# Exploring a minibinder against a WD repeat protein

The starting design is a 63-residue minibinder that lays four strands against a largely hydrophobic, strand-rich surface. Its target is a WD domain, G-beta repeat protein from Ancylostoma, possibly just one domain of it. All structures and outcomes here are computed, not measured.

Target sequence: MYCEFIDDKLLASSSNGFNGYGCEISIWDIRTRKLLRELRGHEGSVPCVAGLTQQVTLKKLLMSVSMDRSIRIWNIEDGGTLLLQRFSAIPE

Starting binder: MKLSKDFILLERFNVKILGRPYIIEMWVNKKKKFEVLVLRLISKKTGKYFEFLFKLPKRKKSH

Modelled complex:
Amino acid sequence: MYCEFIDDKLLASSSNGFNGYGCEISIWDIRTRKLLRELRGHEGSVPCVAGLTQQVTLKKLLMSVSMDRSIRIWNIEDGGTLLLQRFSAIPE
Amino acid sequence: MKLSKDFILLERFNVKILGRPYIIEMWVNKKKKFEVLVLRLISKKTGKYFEFLFKLPKRKKSH
């Protein structure tokens, strides 16, 4: 399970999932400790998440990397996928 | 701006996010106990970038 702060209000978490089970990214309100949304789409574990703000639009985004060999960029506010980019396998 | 000589560029992608052009770069370096994956998200219009470093343990796939 991986946890990363997105900012001072939001925490992202993910677990070691397989075949779609446990592969969602959970967004939590840090103060209330309530689950705000789940980001669904990855089909493998998600060991890497990071928050960023797109400079010109000021949109809060999340970048994630999954063992399904994809990178996703998400709009944190609505949970929508803004980019799905597949990549070659990382050498083992 | 540039990664050390210990990193090898795996892939580079041209993408658009909310109408703006970016480059995603994936770099890898192997350390004794784990792989280090670096992602860069580079604005093509400004050259500014976000850089994310991830430590992935080495493991053998079984199955």

Binder residues Phe13, Met26, Leu39 and Phe52 supply nonpolar packing. Glu11 hydrogen-bonds to target Ser88, while Tyr22 and the backbone of Ile17 both bond to target Gln54. Throughout, residues belong to the binder unless marked as the target's.

## Trp11 and Met37

Q: What happens with tryptophan in place of Glu11 and methionine in place of Leu37?

A: A large predicted loss. Glu11 bonds to target Ser88, while Leu37 only grazes target Val65 and Ile90. The variant cannot be placed reliably, so blaming lost hydrogen bonds is a guess.

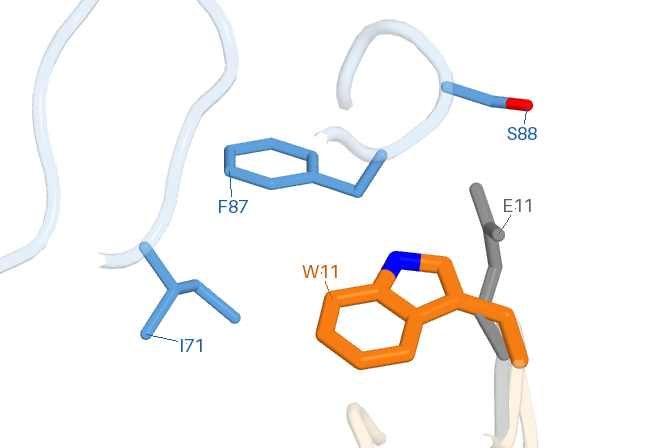
Tryptophan (orange) in place of Glu11 (gray), overlaid on the earlier pose near target Ile71, Phe87 and Ser88 (blue). Dashes in these pictures mark polar contacts in a single prediction; the text counts only contacts that most of the models share.

## Ile10, Trp11 and Gln22

Q: How about isoleucine in place of Leu10, tryptophan in place of Glu11 and glutamine in place of Tyr22?

A: This is a predicted loss, again with no dependable pose. The original residues touch target Pro91, Ser88 and Gln54, respectively. Replacing two hydrogen-bonding side chains at once may be costly.

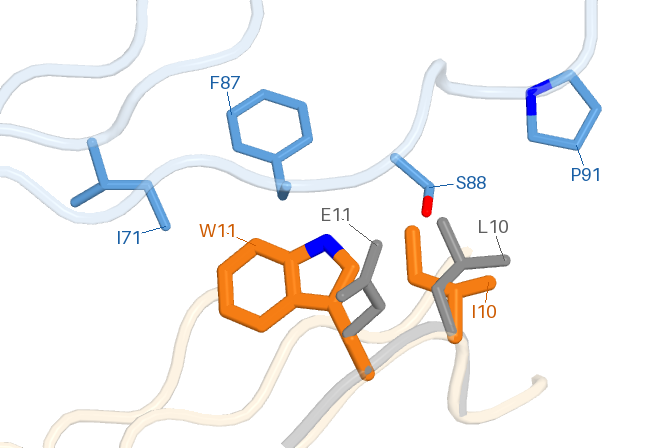
Trp11 and Ile10 overlaid on the earlier pose, near target Phe87, Ser88 and Pro91.

## Gln50

Q: What does glutamine in place of Phe50 do?

A: It brings a predicted gain and is carried forward. On strand 4, phenylalanine rests against target Leu52, whereas glutamine only brushes target Leu52 and Thr53. Phe54 also takes over a contact with target Met63 from Leu41. Position 50 may be exposed enough to prefer a polar group.

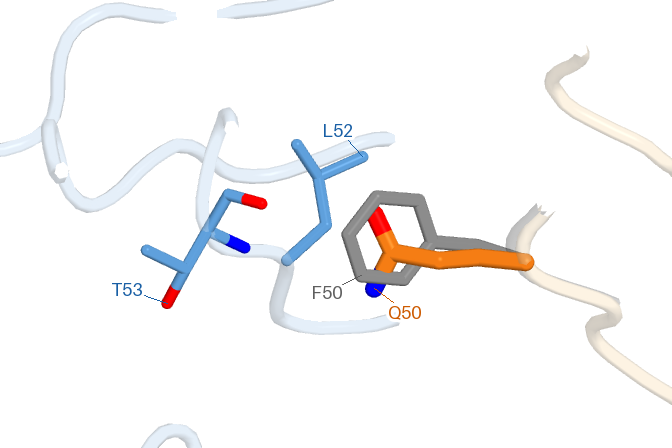
Glutamine in place of Phe50, beside target Leu52 and Thr53.

## Val20 and Asp54

Q: What follows from valine in place of Arg20 and aspartate in place of Phe54?

A: The pair gives a predicted loss. Val20 keeps contact with target Val56 and adds target Gln54. Phe54 covers target Cys48, Val49, Ala50 and Met63, but aspartate reaches only the first. A charge probably suits this greasy patch poorly.

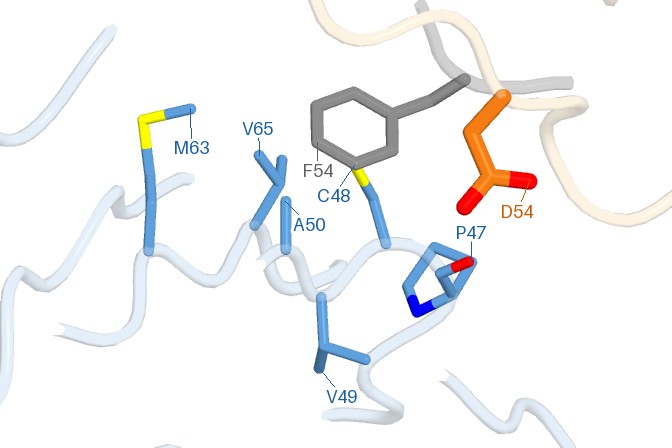
Aspartate in place of Phe54, near target Cys48, Val49, Ala50 and Met63.

## Ala22 and Ile41

Q: How does the design fare with alanine in place of Tyr22 and isoleucine in place of Leu41?

A: It suffers a large predicted loss, and its placement becomes uncertain. Alanine cannot make tyrosine's hydrogen bond to target Gln54, and isoleucine reshapes a side chain that meets target Leu52. Either could matter.

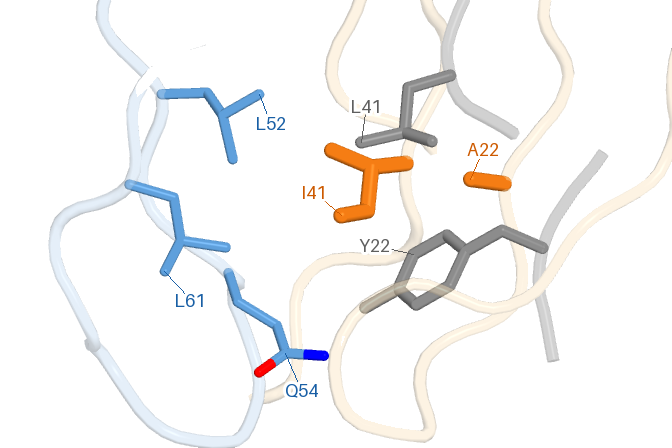
Ile41 and Ala22 overlaid on the earlier pose, near target Leu52, Gln54 and Leu61.

## Tyr18 and Leu52

Q: What about tyrosine in place of Leu18 and leucine in place of Phe52?

A: A predicted loss, despite new contacts. Tyr18 keeps the loop's packing and adds a hydrogen bond to target Asn75. The binder's new leucine leaves target Leu52 for target Cys48 and Val49, while Phe54 loses target Val49 and Ala50. Disturbed packing along strand 4 may outweigh the added bond.

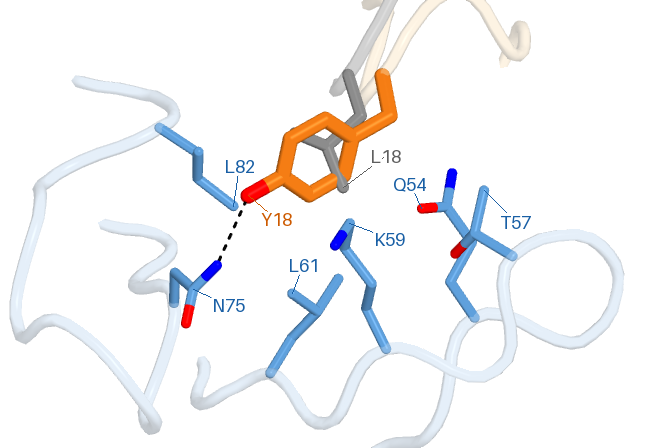
Tyrosine in place of Leu18, near target Gln54, Lys59, Asn75 and Leu82.

## Val17, Tyr35 and Gly62

Q: What comes of valine in place of Ile17, tyrosine in place of Glu35 and glycine in place of Ser62?

A: Together they yield a predicted gain, and all three join the best design so far. Val17 preserves the backbone bond to target Gln54 and adds target Leu82. Tyr35 reaches target Ile90, where glutamate had no lasting contact, and position 62 stays off the interface. Extra nonpolar packing plausibly helps, though no single mutation can claim the credit.

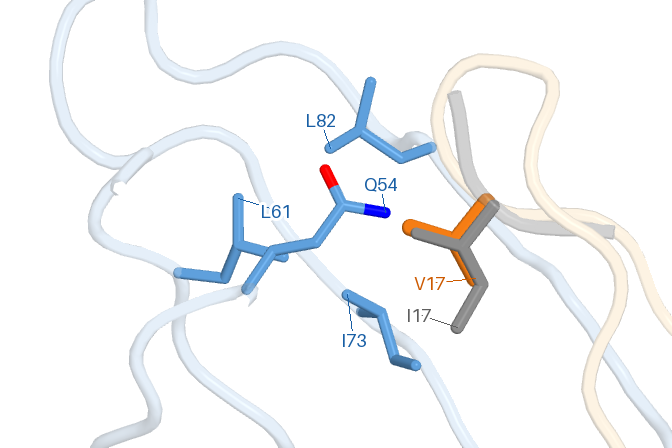
Valine in place of Ile17, near target Gln54, Ile73 and Leu82.

## Val20

Q: What does valine in place of Arg20 do alone?

A: The prediction is essentially unchanged, so arginine stays. Both side chains lean on target Val56, suggesting that the charge is dispensable. This also points to Asp54 as the likelier cause of the earlier paired loss.

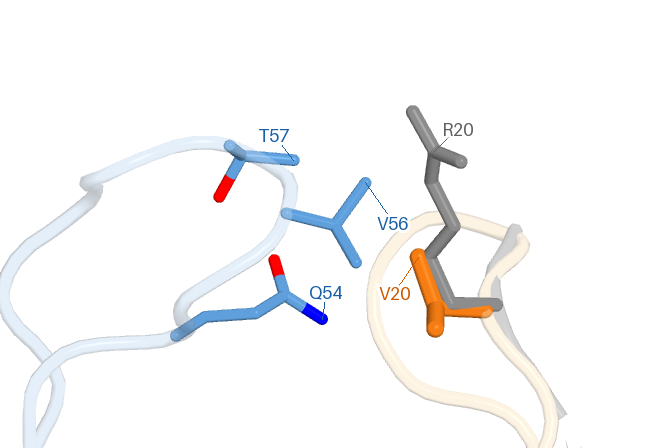
Valine in place of Arg20, near target Gln54, Val56 and Thr57.

## Met18, Phe22 and Val57

Q: How about methionine in place of Leu18, phenylalanine in place of Tyr22 and valine in place of Pro57?

A: The predicted loss is large. The binder shifts, and Phe22, lacking a hydroxyl, trades the bond to target Gln54 for contact with target Ile73. Positions 17 and 18 also let go of that glutamine, while Val57 loses proline's contacts with target Pro47 and Met67. Two separate anchors appear to loosen.

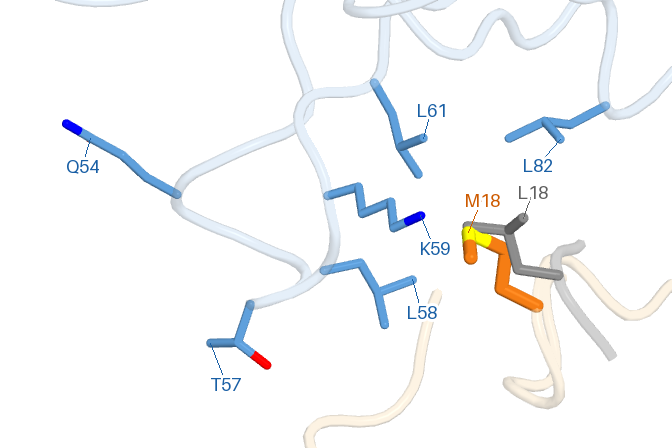
Methionine in place of Leu18, near target Gln54, Lys59 and Leu82.

## Met13 and Ile39

Q: What happens with methionine in place of Phe13 and isoleucine in place of Leu39?

A: A predicted loss follows. Position 13 keeps target Gln85 but loses target Phe87, and position 39 keeps target Met63 but loses target Ile71. Both replacements are hydrophobic, so shape seems to matter too.

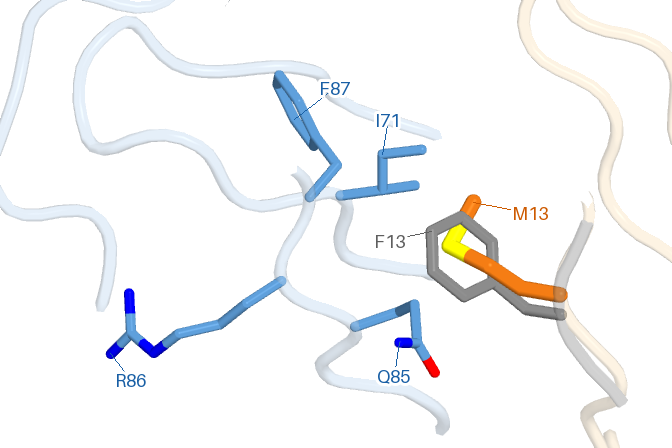
Methionine in place of Phe13, near target Ile71, Gln85 and Phe87.

## Val39 and Tyr54

Q: And valine in place of Leu39, with tyrosine in place of Phe54?

A: This variant shows a large predicted loss. The pose moves, the shorter Val39 misses target Ile71, and Tyr54 gives up target Val49, Ser64 and Val65. Reduced reach, a hydroxyl on a nonpolar patch, or both could be responsible.

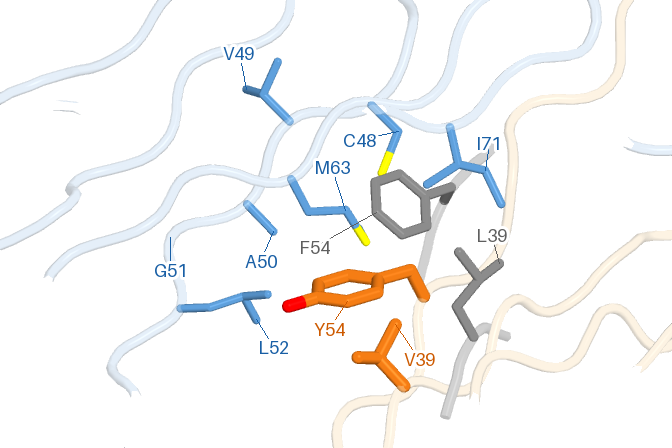
Tyr54 and Val39 replacing phenylalanine and leucine, near target Cys48, Ala50, Met63 and Ile71.

## Leu13, Tyr18 and Phe57

Q: What results from leucine in place of Phe13, tyrosine in place of Leu18 and phenylalanine in place of Pro57?

A: A large predicted loss. Tyr18 again bonds to target Asn75, but Leu13 misses target Phe87, and Phe57 makes no lasting contact where proline met target Pro47 and Met67. One new hydrogen bond apparently cannot repay that lost packing.

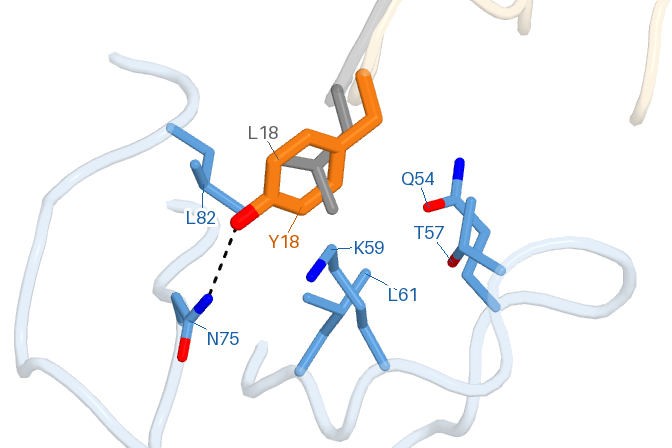
Tyrosine in place of Leu18, beside target Lys59, Asn75 and Leu82.

## Phe15

Q: What is the effect of phenylalanine in place of Val15?

A: By itself, it causes a large predicted loss. The ring retains target Leu83 and adds target Ile73, yet Glu11 loses packing against target Ser88, and Phe54 loses target Val49 and Met63. Extra bulk on strand 1 may keep distant residues from seating properly.

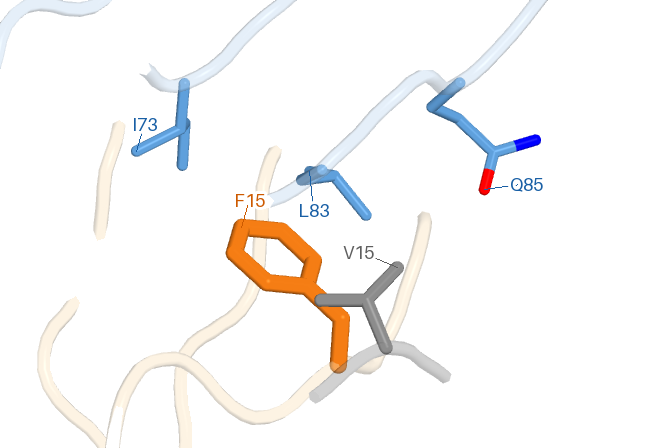
Phenylalanine in place of Val15, near target Ile73, Leu83 and Gln85.

## Phe20, Ala54 and Met56

Q: What about phenylalanine in place of Arg20, alanine in place of Phe54 and methionine in place of Leu56?

A: The prediction stays about level, and none is kept. Positions 20 and 56 hold their contacts, Leu41 picks up target Ile73, and Ala54 retains only target Cys48. The contacts do not readily explain why removing so well-packed a ring is tolerated.

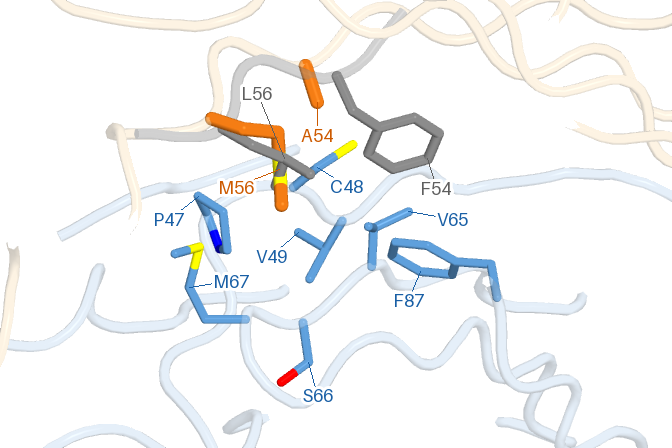
Ala54 and Met56 replacing phenylalanine and leucine, near target Pro47, Cys48, Val65 and Met67.

## Phe16 and Leu22

Q: How do phenylalanine in place of Lys16 and leucine in place of Tyr22 fare?

A: They produce a large predicted loss. Lys16 only skims the target, and Phe16 finds no stable partner. Leu22 meets target Ile73 as the binder shifts, and both hydrogen bonds to target Gln54 disappear. The resemblance to the Phe22 variant suggests that tyrosine's hydroxyl helps set the pose.

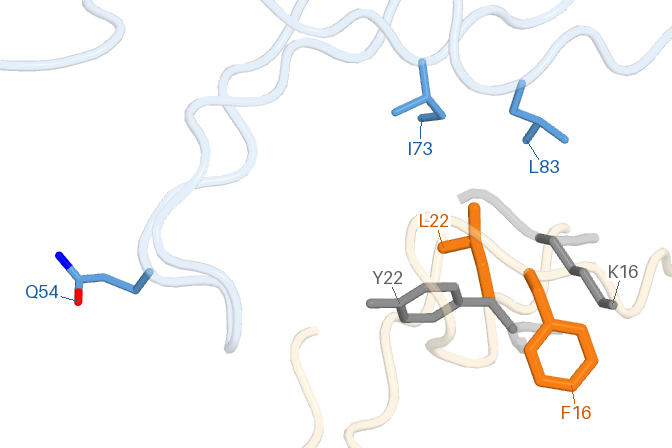
Leu22 and Phe16 replacing tyrosine and lysine, near target Gln54, Ile73 and Leu83.

## Val20 and Leu24

Q: What happens when valine in place of Arg20 accompanies leucine in place of Ile24?

A: The result is a predicted gain, and both are kept. Ile24 only grazes target Ile71 and Leu83, whereas Leu24 settles against target Ile71 and Gln85. Val20 still touches target Val56 and is neutral alone, so leucine's fit probably supplies the gain.

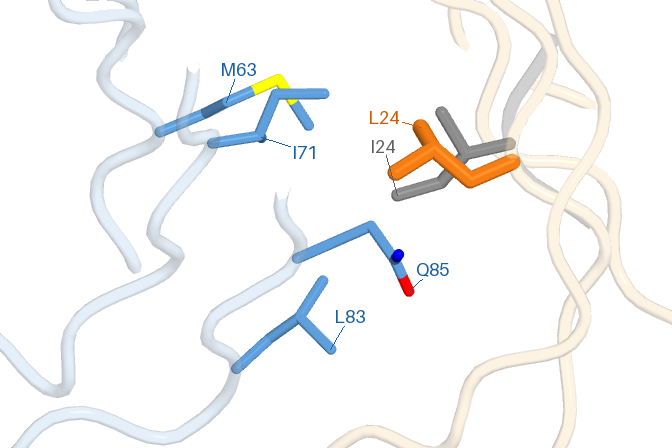
Leucine in place of Ile24, near target Ile71, Leu83 and Gln85.

## The resulting design

This last variant is the best overall, a large predicted gain over the start. It carries Val17, Val20, Leu24, Tyr35, Gln50 and Gly62, and its interface is modelled with confidence.

Final binder: MKLSKDFILLERFNVKVLGVPYILEMWVNKKKKFYVLVLRLISKKTGKYQEFLFKLPKRKKGH

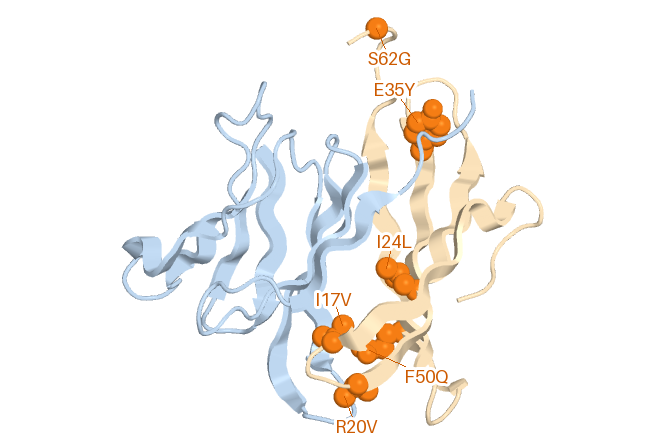
The final complex, with the target pale blue, the binder pale orange and the mutated side chains as orange spheres.

## What this target wants

The predictions favor closely fitted hydrophobic side chains: Phe13 against target Phe87, Leu24, Met26 and Leu39 around target Ile71, Phe52 on target Met63, and Pro57 by target Pro47 and Met67. Position 54 seems to prefer a nonpolar residue, though not necessarily a ring. Val17 and Tyr35 are favored in combination, while position 20 is permissive.

Polar contacts frame this packing. Glu11 bonds to target Ser88, Gln50 now reaches the backbone of target Thr53, and Tyr22 and the Val17 backbone hold target Gln54. Every variant replacing Glu11 or Tyr22 is a predicted loss, although neither is changed alone.

The predictions therefore favor preserving those hydrogen bonds and avoiding bulk at position 15, negative charge at position 54, and swaps that give up packing at positions 13, 39 or 57.